# A nanobody against an ABM domain protein

The starting design was a 124-residue nanobody that sat against a helical stretch and a neighbouring strand of its target, an ABM domain-containing protein from Alphaproteobacteria. All structures and effects on binding described here came from computation, not from experiment.

Target sequence: MICRYAFFVGTVREGMDEAMRDYVMETMLPLWRRFDGAEQVRVLFGVEQDPDGDPIPLVLAISYQDEAAMNKALESPARYEAKELLPGFFERFLDGHLLHYVMEINSFEPDRS

Starting nanobody: QVQLQESGGGLVQPGGSLRLSCAASGFTVSDYYMSWVRQAPGEGREWVSGIYARGGLTDYADSVKGRFTIARDNVKNTLYLLMDSLKSDDTAVYYCHKREFDPETDSPTPNRSWGQGTQVTVSS

A model of the two together, with the target as the first chain:
């Protein structure tokens, strides 16, 4: 199983933190949930980071069974619709840029004793 | 060469209406996310409204929602801002804005295009 991470790197525009989170959850998330073949969609908002790191206020993490499933999802209509929202997102909320990382998932339950 | 020219500003009474125009050349307006941004004296720039390339989806700042309408005319290659129920707080220079976006990186580029602005003054 793999996850494609989209890191929204940059500074949220003054006074826009809450509005950005609302917009993501109400407008962008419905499109991300429609990616064909997605196993799980996670939206992560930054709460704390090391002081020397680049600010990352938002991460989108979408999991897929394998790379073929991911590539199919990236060609879906919902992916194109989500990309169309990005210019407005950056204009309104974020002085920054987007980075993508594809990573292998290995998941384990914690010890409960 | 990308050029944007705003017009249609002026002096208006509270509750009045104006239509701003932004004539564009050097690119096709409907191919880009376009926005209106305003700047009041002594303040930073405030995003007002945007219109998306595909589908013509529109969005508004809370301060203008329900009073302002963004639109475009693809034949005239022109962006509009229809302003109704104007208030004194709407007094500002209004700018048409084109921001270039790189679809390969899914990120804004450094290239920006602004017009010269048009003054809107709302006073009794």
């Amino acid at each position: 199983m793999i996850c494609r991470y989209a890191f929204f790197v940059g500074t949220v525009r003054e006074g826009m933190d809450e509005a950005m989170r609302d917009y993501v959850m109400e407008t962008m998330l419905p499109l991300w949930r429609r990616f064909d073949g997605a196993e799980q969609v996670r939206v992560l908002f930054g709460v704390e980071q090391d002081p020397d790191g680049d600010p990352i206020p938002l991460v989108l993490a979408i999991s897929y069974q394998d790379e073929a499933a991911m590539n199919k999802a990236l060609e879906s209509p919902a992916r194109y619709e989500a990309k169309e929202l990005l210019p407005g997102f950056f204009e309104r909320f974020l002085d920054g840029h987007l980075l993508h990382y594809v990573m292998e998932i290995n998941s384990f339950e914690p010890d409960r004793s | 060469q990308v050029q944007l020219q705003e017009s249609g500003g002026g002096l208006v009474q509270p509750g009045g209406s104006l239509r701003l125009s932004c004539a564009a050349s050097g690119f096709t307006v409907s191919d880009y996310y376009m926005s209106w941004v305003r700047q009041a004296p002594g303040e930073g720039r405030e995003w007002v409204s945007g219109i998306y390339a595909r589908g013509g989806l529109t969005d508004y700042a809370d301060s203008v929602k329900g009073r302002f309408t963004i639109a475009r005319d693809n034949v005239k290659n022109t962006l509009y801002l229809l302003m109704d129920s104007l208030k004194s707080d709407d007094t500002a220079v209004y700018y048409c804005h084109k921001r270039e976006f790189d679809p390969e990186t899914d990120s804004p580029t450094p290239n920006r295009s602004w017009g010269q602005g048009t003054q809107v003054t709302v006073s009794s």

Residues are numbered sequentially along each chain, not by an antibody scheme. The target's Glu91 was surrounded by the nanobody's Tyr33 and Ser35 from CDR1, Trp47 from the framework and His97 from CDR3. CDR2 lay against target Glu84 and Leu85, and its Asp59 formed a salt bridge with target Arg92. CDR3 covered target Leu86, Pro87 and Phe90 and reached the strand carrying target Leu98.

Each design was made from the template, meaning the best design up to that point, and was compared with it. The starting nanobody served as the template at the outset.

## The CDR3 strand contact and the edge of CDR2

The first design combined Arg54 to His in CDR2 with Asp106 to Leu and Ser107 to Ile in CDR3. Arg54 had rested against target Tyr80 and Glu84, and Asp106 had formed a salt bridge with target Lys83 while touching Leu86. Ser107 had lain against the target's His97 and hydrogen-bonded to the backbone of its Leu98.

The design ranked far lower and could not be placed reliably on the target. Leucine and isoleucine lack polar side-chain groups, so the loss of those polar bonds was a plausible cause, although no single edit could be blamed.

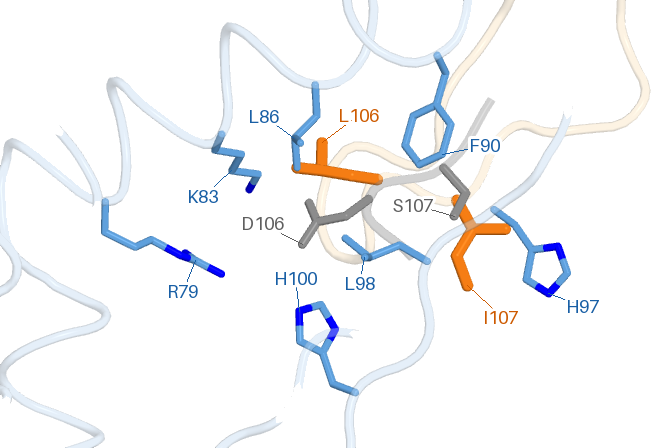
Asp106 to Leu and Ser107 to Ile near target Lys83, Leu86, His97 and Leu98, with old side chains in gray, new ones in orange and target residues in blue. These views use one predicted model apiece and draw its polar contacts as dashes; the text follows the consensus of the predictions, so the two can differ.

Ser107 to Thr changed only the residue that had bonded to the backbone of target Leu98. The edit was predicted to be harmful, and it left no dependable model of the complex. Since threonine keeps a hydroxyl, its extra methyl group may have crowded the strand or turned the hydroxyl away.

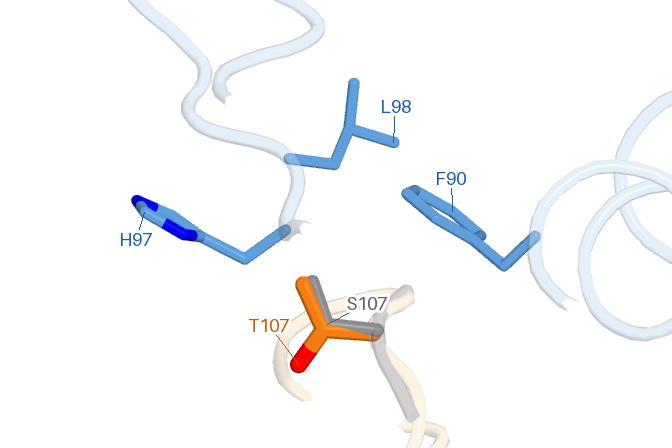
Ser107 to Thr beside target Phe90, His97 and Leu98.

Arg54 to His, made alone, replaced the long side chain lying on target Tyr80 and Glu84. It was predicted to be harmless but brought no gain, so the template was kept. The histidine only grazed Glu84, which suggested that the arginine's contacts mattered little and that the first design had suffered mainly from its CDR3 edits.

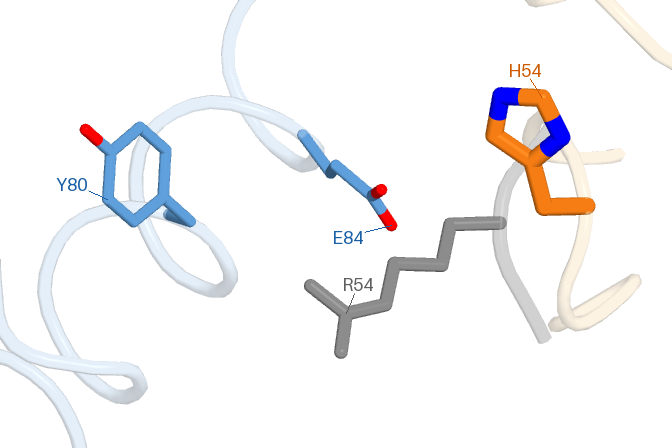
Arg54 to His beside target Tyr80 and Glu84.

## Around target Glu91 and along its helix

In CDR1, Ser35 to Lys put a long, positive side chain in place of a hydroxyl that had hydrogen-bonded to target Glu91. The result was a poorer predicted binder with an uncertain placement. Lysine might seem a natural partner for glutamate, but the neighbouring nanobody side chains probably left room only for something small.

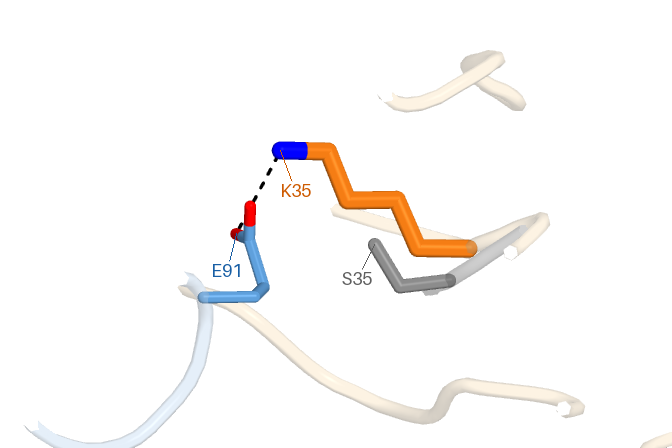
Ser35 to Lys beside target Glu91.

The next design joined Ser30 to Asp in CDR1 with Phe101 to Ile and Ser107 to Val in CDR3. Ser30 had made no lasting contact, Phe101 had covered target Leu86, Pro87 and Phe90, and Ser107 had held the target strand. Together the edits were predicted to diminish binding greatly, and no new contacts could be trusted. Valine at 107 was a reasonable suspect, being branched like threonine and lacking the hydroxyl, but its effect was not isolated.

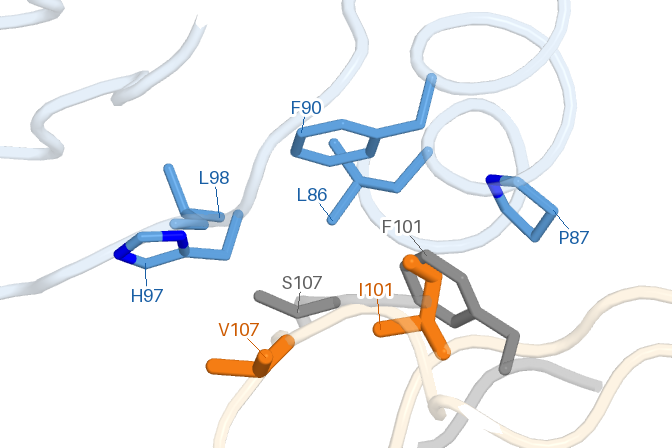
Phe101 to Ile and Ser107 to Val near target Leu86, Pro87, Phe90, His97 and Leu98.

Arg54 to Phe exchanged the charged residue on target Tyr80 and Glu84 for an aromatic one. This design ranked about level with the template, which stayed in place. The ring leaned on Glu84 alone. As with histidine, the position appeared to tolerate quite different chemistry.

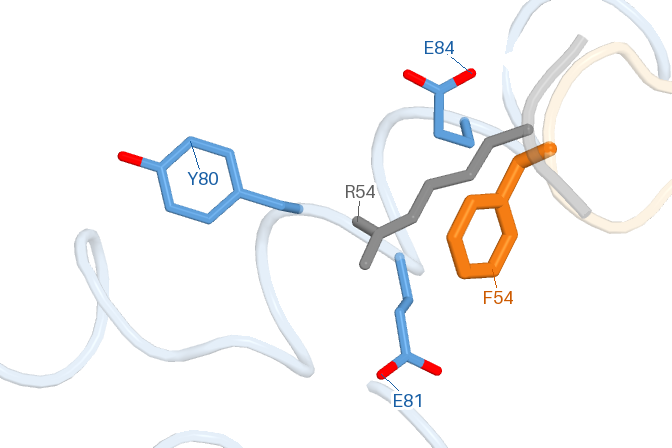
Arg54 to Phe beside target Tyr80, Glu81 and Glu84.

Tyr52 to Lys in CDR2 came with Ser107 to Val and Asn111 to Asp in CDR3. Tyr52 had hydrogen-bonded to target Tyr23 and lain across Glu84, Leu85 and Gly88. Ser107 had bonded to the target strand, whereas Asn111 had no steady partner. The design was a much poorer predicted binder and found no convincing position on the target. Losing the strand bond and bringing a charge near the target's nonpolar Leu85 could both have contributed.

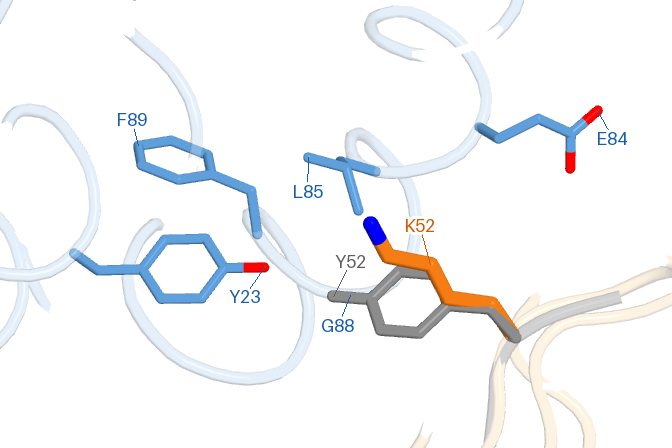
Tyr52 to Lys, laid onto the template's pose, near target Tyr23, Glu84, Leu85 and Gly88.

Tyr33 to Asn replaced the CDR1 ring that had packed against target Pro87, Gly88 and Glu91. This edit alone was predicted to be very harmful. No reliable complex emerged, but the old contacts suggested a reason. Proline and glycine offer a shallow surface that a flat ring can cover, and a short amide would have left much of it bare.

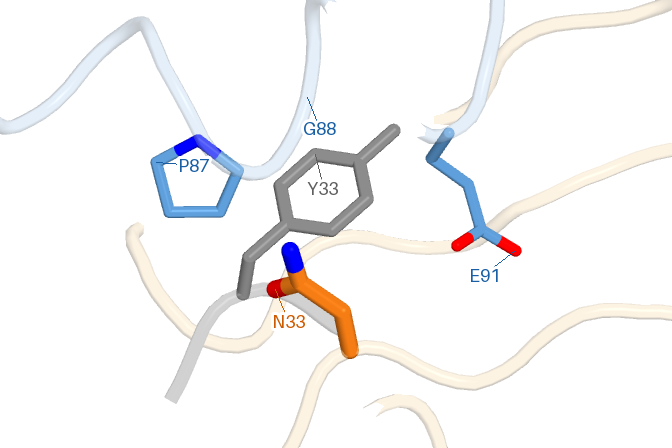
Tyr33 to Asn beside target Pro87, Gly88 and Glu91.

Another design carried Tyr33 to Glu, Arg99 to His and Ser107 to Gly. Tyr33 had covered the target helix, Arg99 in CDR3 had stood close to target Arg13, and Ser107 had bonded to target Leu98. It ranked far below the template, with its binding geometry unresolved. Glutamate at 33 would have removed the ring and set a negative charge near target Glu91, while glycine would have given up the hydroxyl at 107. The share of each edit remained unknown.

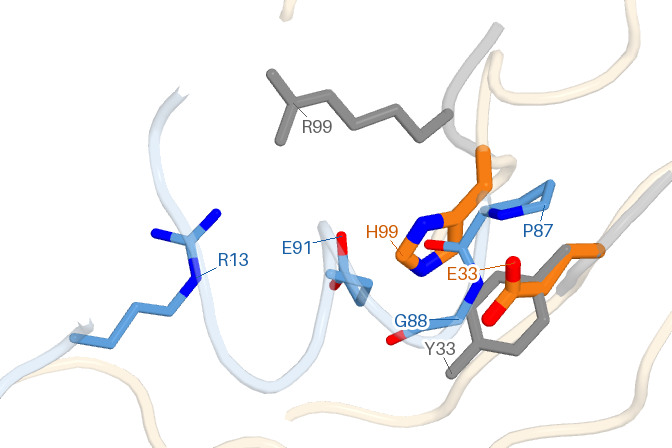
Tyr33 to Glu and Arg99 to His, laid onto the template's pose, near target Arg13, Pro87, Gly88 and Glu91.

## CDR3 over target Leu86, Pro87 and Phe90

Tyr33 to Lys was combined with Phe101 to Leu and Pro103 to Val. Both aromatic rings had touched target Pro87 and its neighbours, and the backbone of Pro103 had hydrogen-bonded to target Lys83. Predicted binding fell steeply, and the nanobody could not be positioned with confidence. The result agreed with a need for the ring at 33, though removing a proline may also have loosened CDR3.

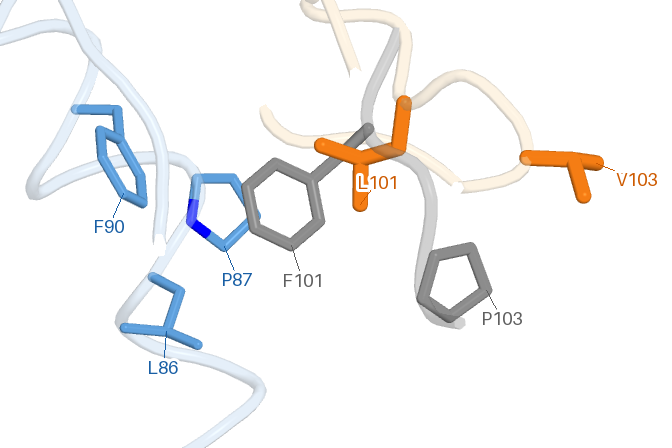
Phe101 to Leu and Pro103 to Val, laid onto the template's pose, near target Leu86, Pro87 and Phe90.

The edits Arg54 to Gly, His97 to Ala and Phe101 to Gly all shortened nanobody side chains. Arg54 had touched target Tyr80 and Glu84, His97 had hydrogen-bonded to target Glu91, and Phe101 had covered the nonpolar patch around target Leu86. The combination was predicted to be strongly harmful and gave no trustworthy pose. Position 54 had tolerated other changes, so the lost bond to Glu91 and the uncovered patch were the likelier causes.

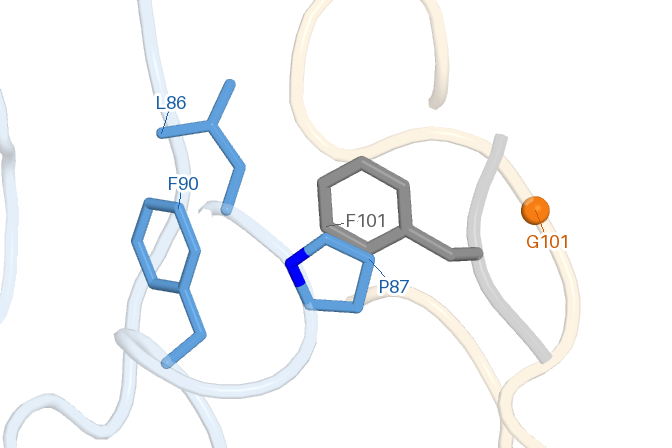
Phe101 to Gly beside target Leu86, Pro87 and Phe90.

Arg99 to Ile placed a branched, nonpolar residue where the arginine had approached target Arg13. The edit was predicted to boost binding, and this design became the template. Ile99 packed against target Glu91, and the nanobody's Tyr33 gained a hydrogen bond to the same glutamate. The edit probably relieved repulsion between the positive charges, and it may also have sheltered the bonds around Glu91 from water.

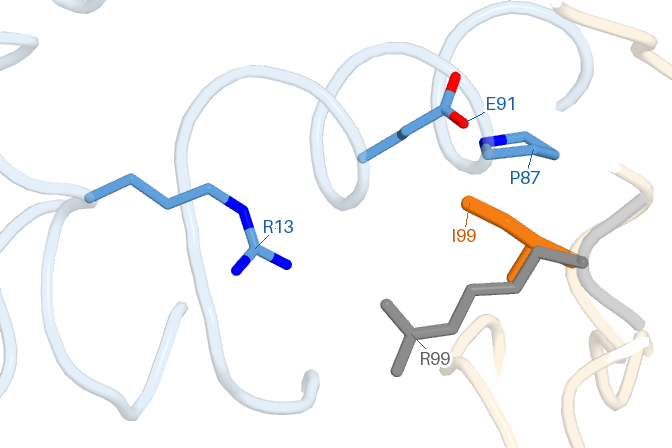
Arg99 to Ile near target Arg13, Pro87 and Glu91.

With Ile99 in place, Phe101 to Val reduced the side chain lying on target Leu86, Pro87 and Phe90. The design ranked higher, and the edit was carried forward. Val101 kept Leu86 and Pro87 but no longer reached Phe90, while the nanobody's Asp106 came to rest against target Leu98. A compact nonpolar residue may have let the loop settle nearer the strand. Earlier replacements at 101 had all come with other edits, so they had not shown that the ring was needed.

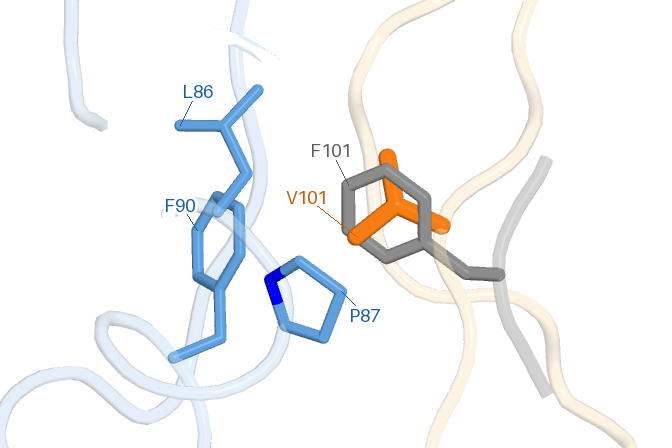
Phe101 to Val beside target Leu86, Pro87 and Phe90.

## CDR2 and the residues facing target Glu91

The template, now carrying Ile99 and Val101, received Tyr52 to Phe, Val101 to Ile and Pro103 to Leu. Tyr52 had bonded to target Tyr23 and covered Glu84, Leu85 and Gly88. Val101 had touched target Leu86 and Pro87, and Pro103 had made its backbone bond to target Lys83. These edits were predicted to diminish binding.

Phe52 retained only Leu85, although Ile101 extended to target Phe90 and Leu103 preserved the backbone bond. Elsewhere, the nanobody's Trp47 lost a hydrogen bond that it had made to target Glu91 in the template, and Asp106 left target Leu98. These scattered losses apparently outweighed any relief as the nanobody's Arg112 moved away from target Arg13.

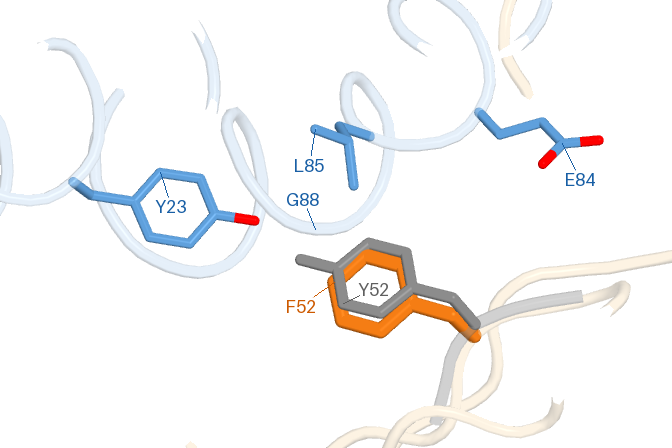
Tyr52 to Phe near target Tyr23, Glu84, Leu85 and Gly88.

Tyr52 to Phe was also combined with Arg54 to Leu and His97 to Tyr. In the template, Tyr52 had bonded to target Tyr23, Arg54 had formed a salt bridge with target Glu84, and the nanobody's His97 had both touched and hydrogen-bonded to target Glu91. This design ranked lower.

Phe52, Leu54 and Tyr97 lay against target Leu85, Glu84 and Glu91 respectively, but none kept its predecessor's polar bond. Packing alone seemed a poor substitute, even though the nanobody's Arg112 again drew away from target Arg13.

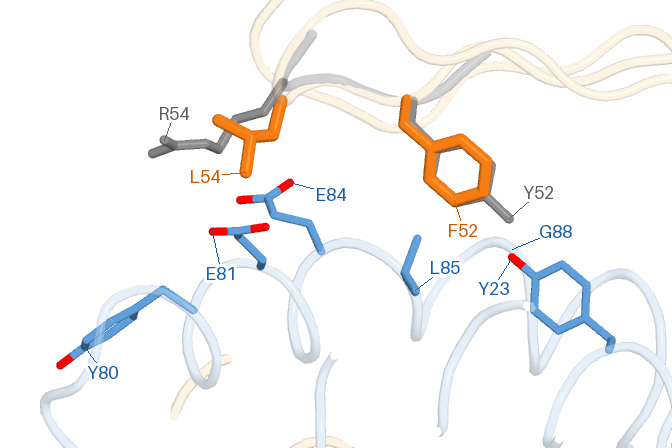
Tyr52 to Phe and Arg54 to Leu near target Tyr23, Tyr80, Glu84 and Leu85.

Ser35 to His introduced a polar ring where the serine had hydrogen-bonded to target Glu91. It made a far poorer predicted binder. The histidine pressed against Glu91 without bonding to it, the nanobody's Tyr33 and Trp47 lost their hydrogen bonds to that glutamate, and Trp47 also ceased to pack on it. As with lysine, bulk at 35 was the likely problem, here disturbing the neighbours as well.

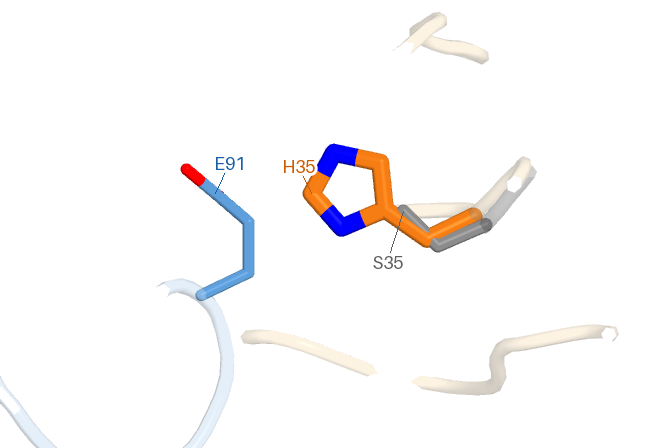
Ser35 to His beside target Glu91.

Within CDR2, Tyr52 to Thr was made together with Arg54 to Gly and Leu57 to Met. Tyr52 had spanned target Tyr23, Glu84, Leu85 and Gly88, Arg54 had paired with target Glu84, and Leu57 had made no consistent contact. The set was predicted to be helpful, and all three edits entered the template.

Thr52 rested on Glu84 and Gly54 just brushed it, while Met57 reached target Thr27 and Leu85. The nanobody's Tyr33 stopped packing on target Glu91 but kept its hydrogen bond. Smaller residues at 52 and 54 may have let the flexible methionine take over the covering of Leu85, although no design separated these effects.

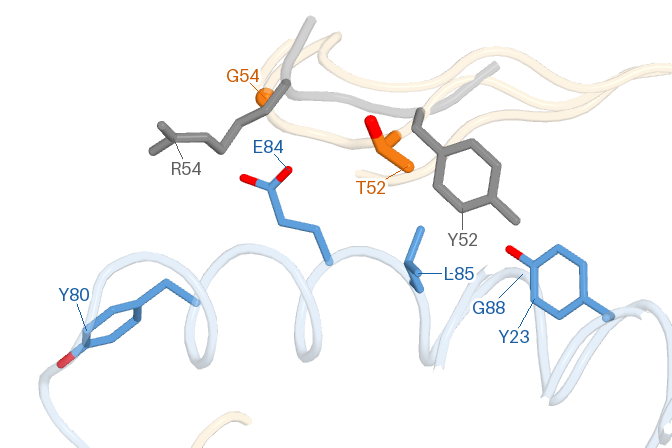
Tyr52 to Thr and Arg54 to Gly near target Tyr23, Tyr80, Glu84, Leu85 and Gly88.

## The whole interface

That last template was the best design overall. It carried Thr52, Gly54, Met57, Ile99 and Val101 and ranked far higher than the start, with an interface predicted at moderate confidence.

Final nanobody: QVQLQESGGGLVQPGGSLRLSCAASGFTVSDYYMSWVRQAPGEGREWVSGITAGGGMTDYADSVKGRFTIARDNVKNTLYLLMDSLKSDDTAVYYCHKIEVDPETDSPTPNRSWGQGTQVTVSS

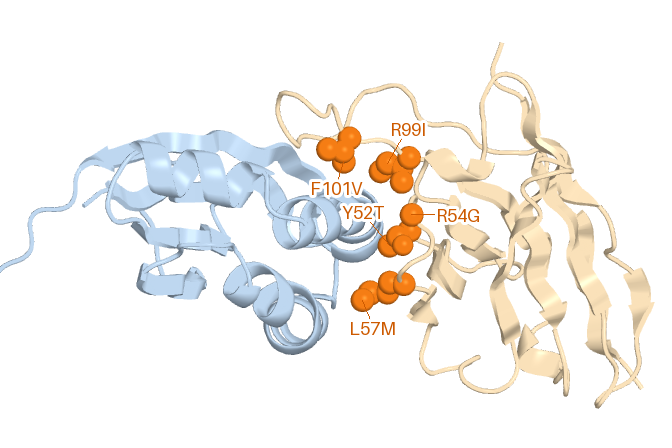
The whole final complex, with the target in pale blue, the nanobody in pale orange and the side chains that differ from the start as orange spheres.

The predictions favored a binder that surrounded target Glu91 with hydrogen-bond donors: Tyr33, Ser35, Trp47 and the nanobody's His97. Position 33 appeared to need its ring over target Pro87 and Gly88, and position 35 a small polar side chain. In CDR3 they favored a nonpolar isoleucine at 99, a compact valine at 101 and a serine at 107 against the backbone of target Leu98. Salt bridges from Asp59 and Asp106 to target Arg92 and Lys83 persisted, although neither was tested alone.

CDR2 allowed more freedom. Position 54 was tolerant, and Tyr52 could be given up when Thr52, Gly54 and Met57 came together. The features to avoid, by these predictions, were bulk at 35, loss of the ring at 33, branching at 107 and a positive charge at 99 facing target Arg13.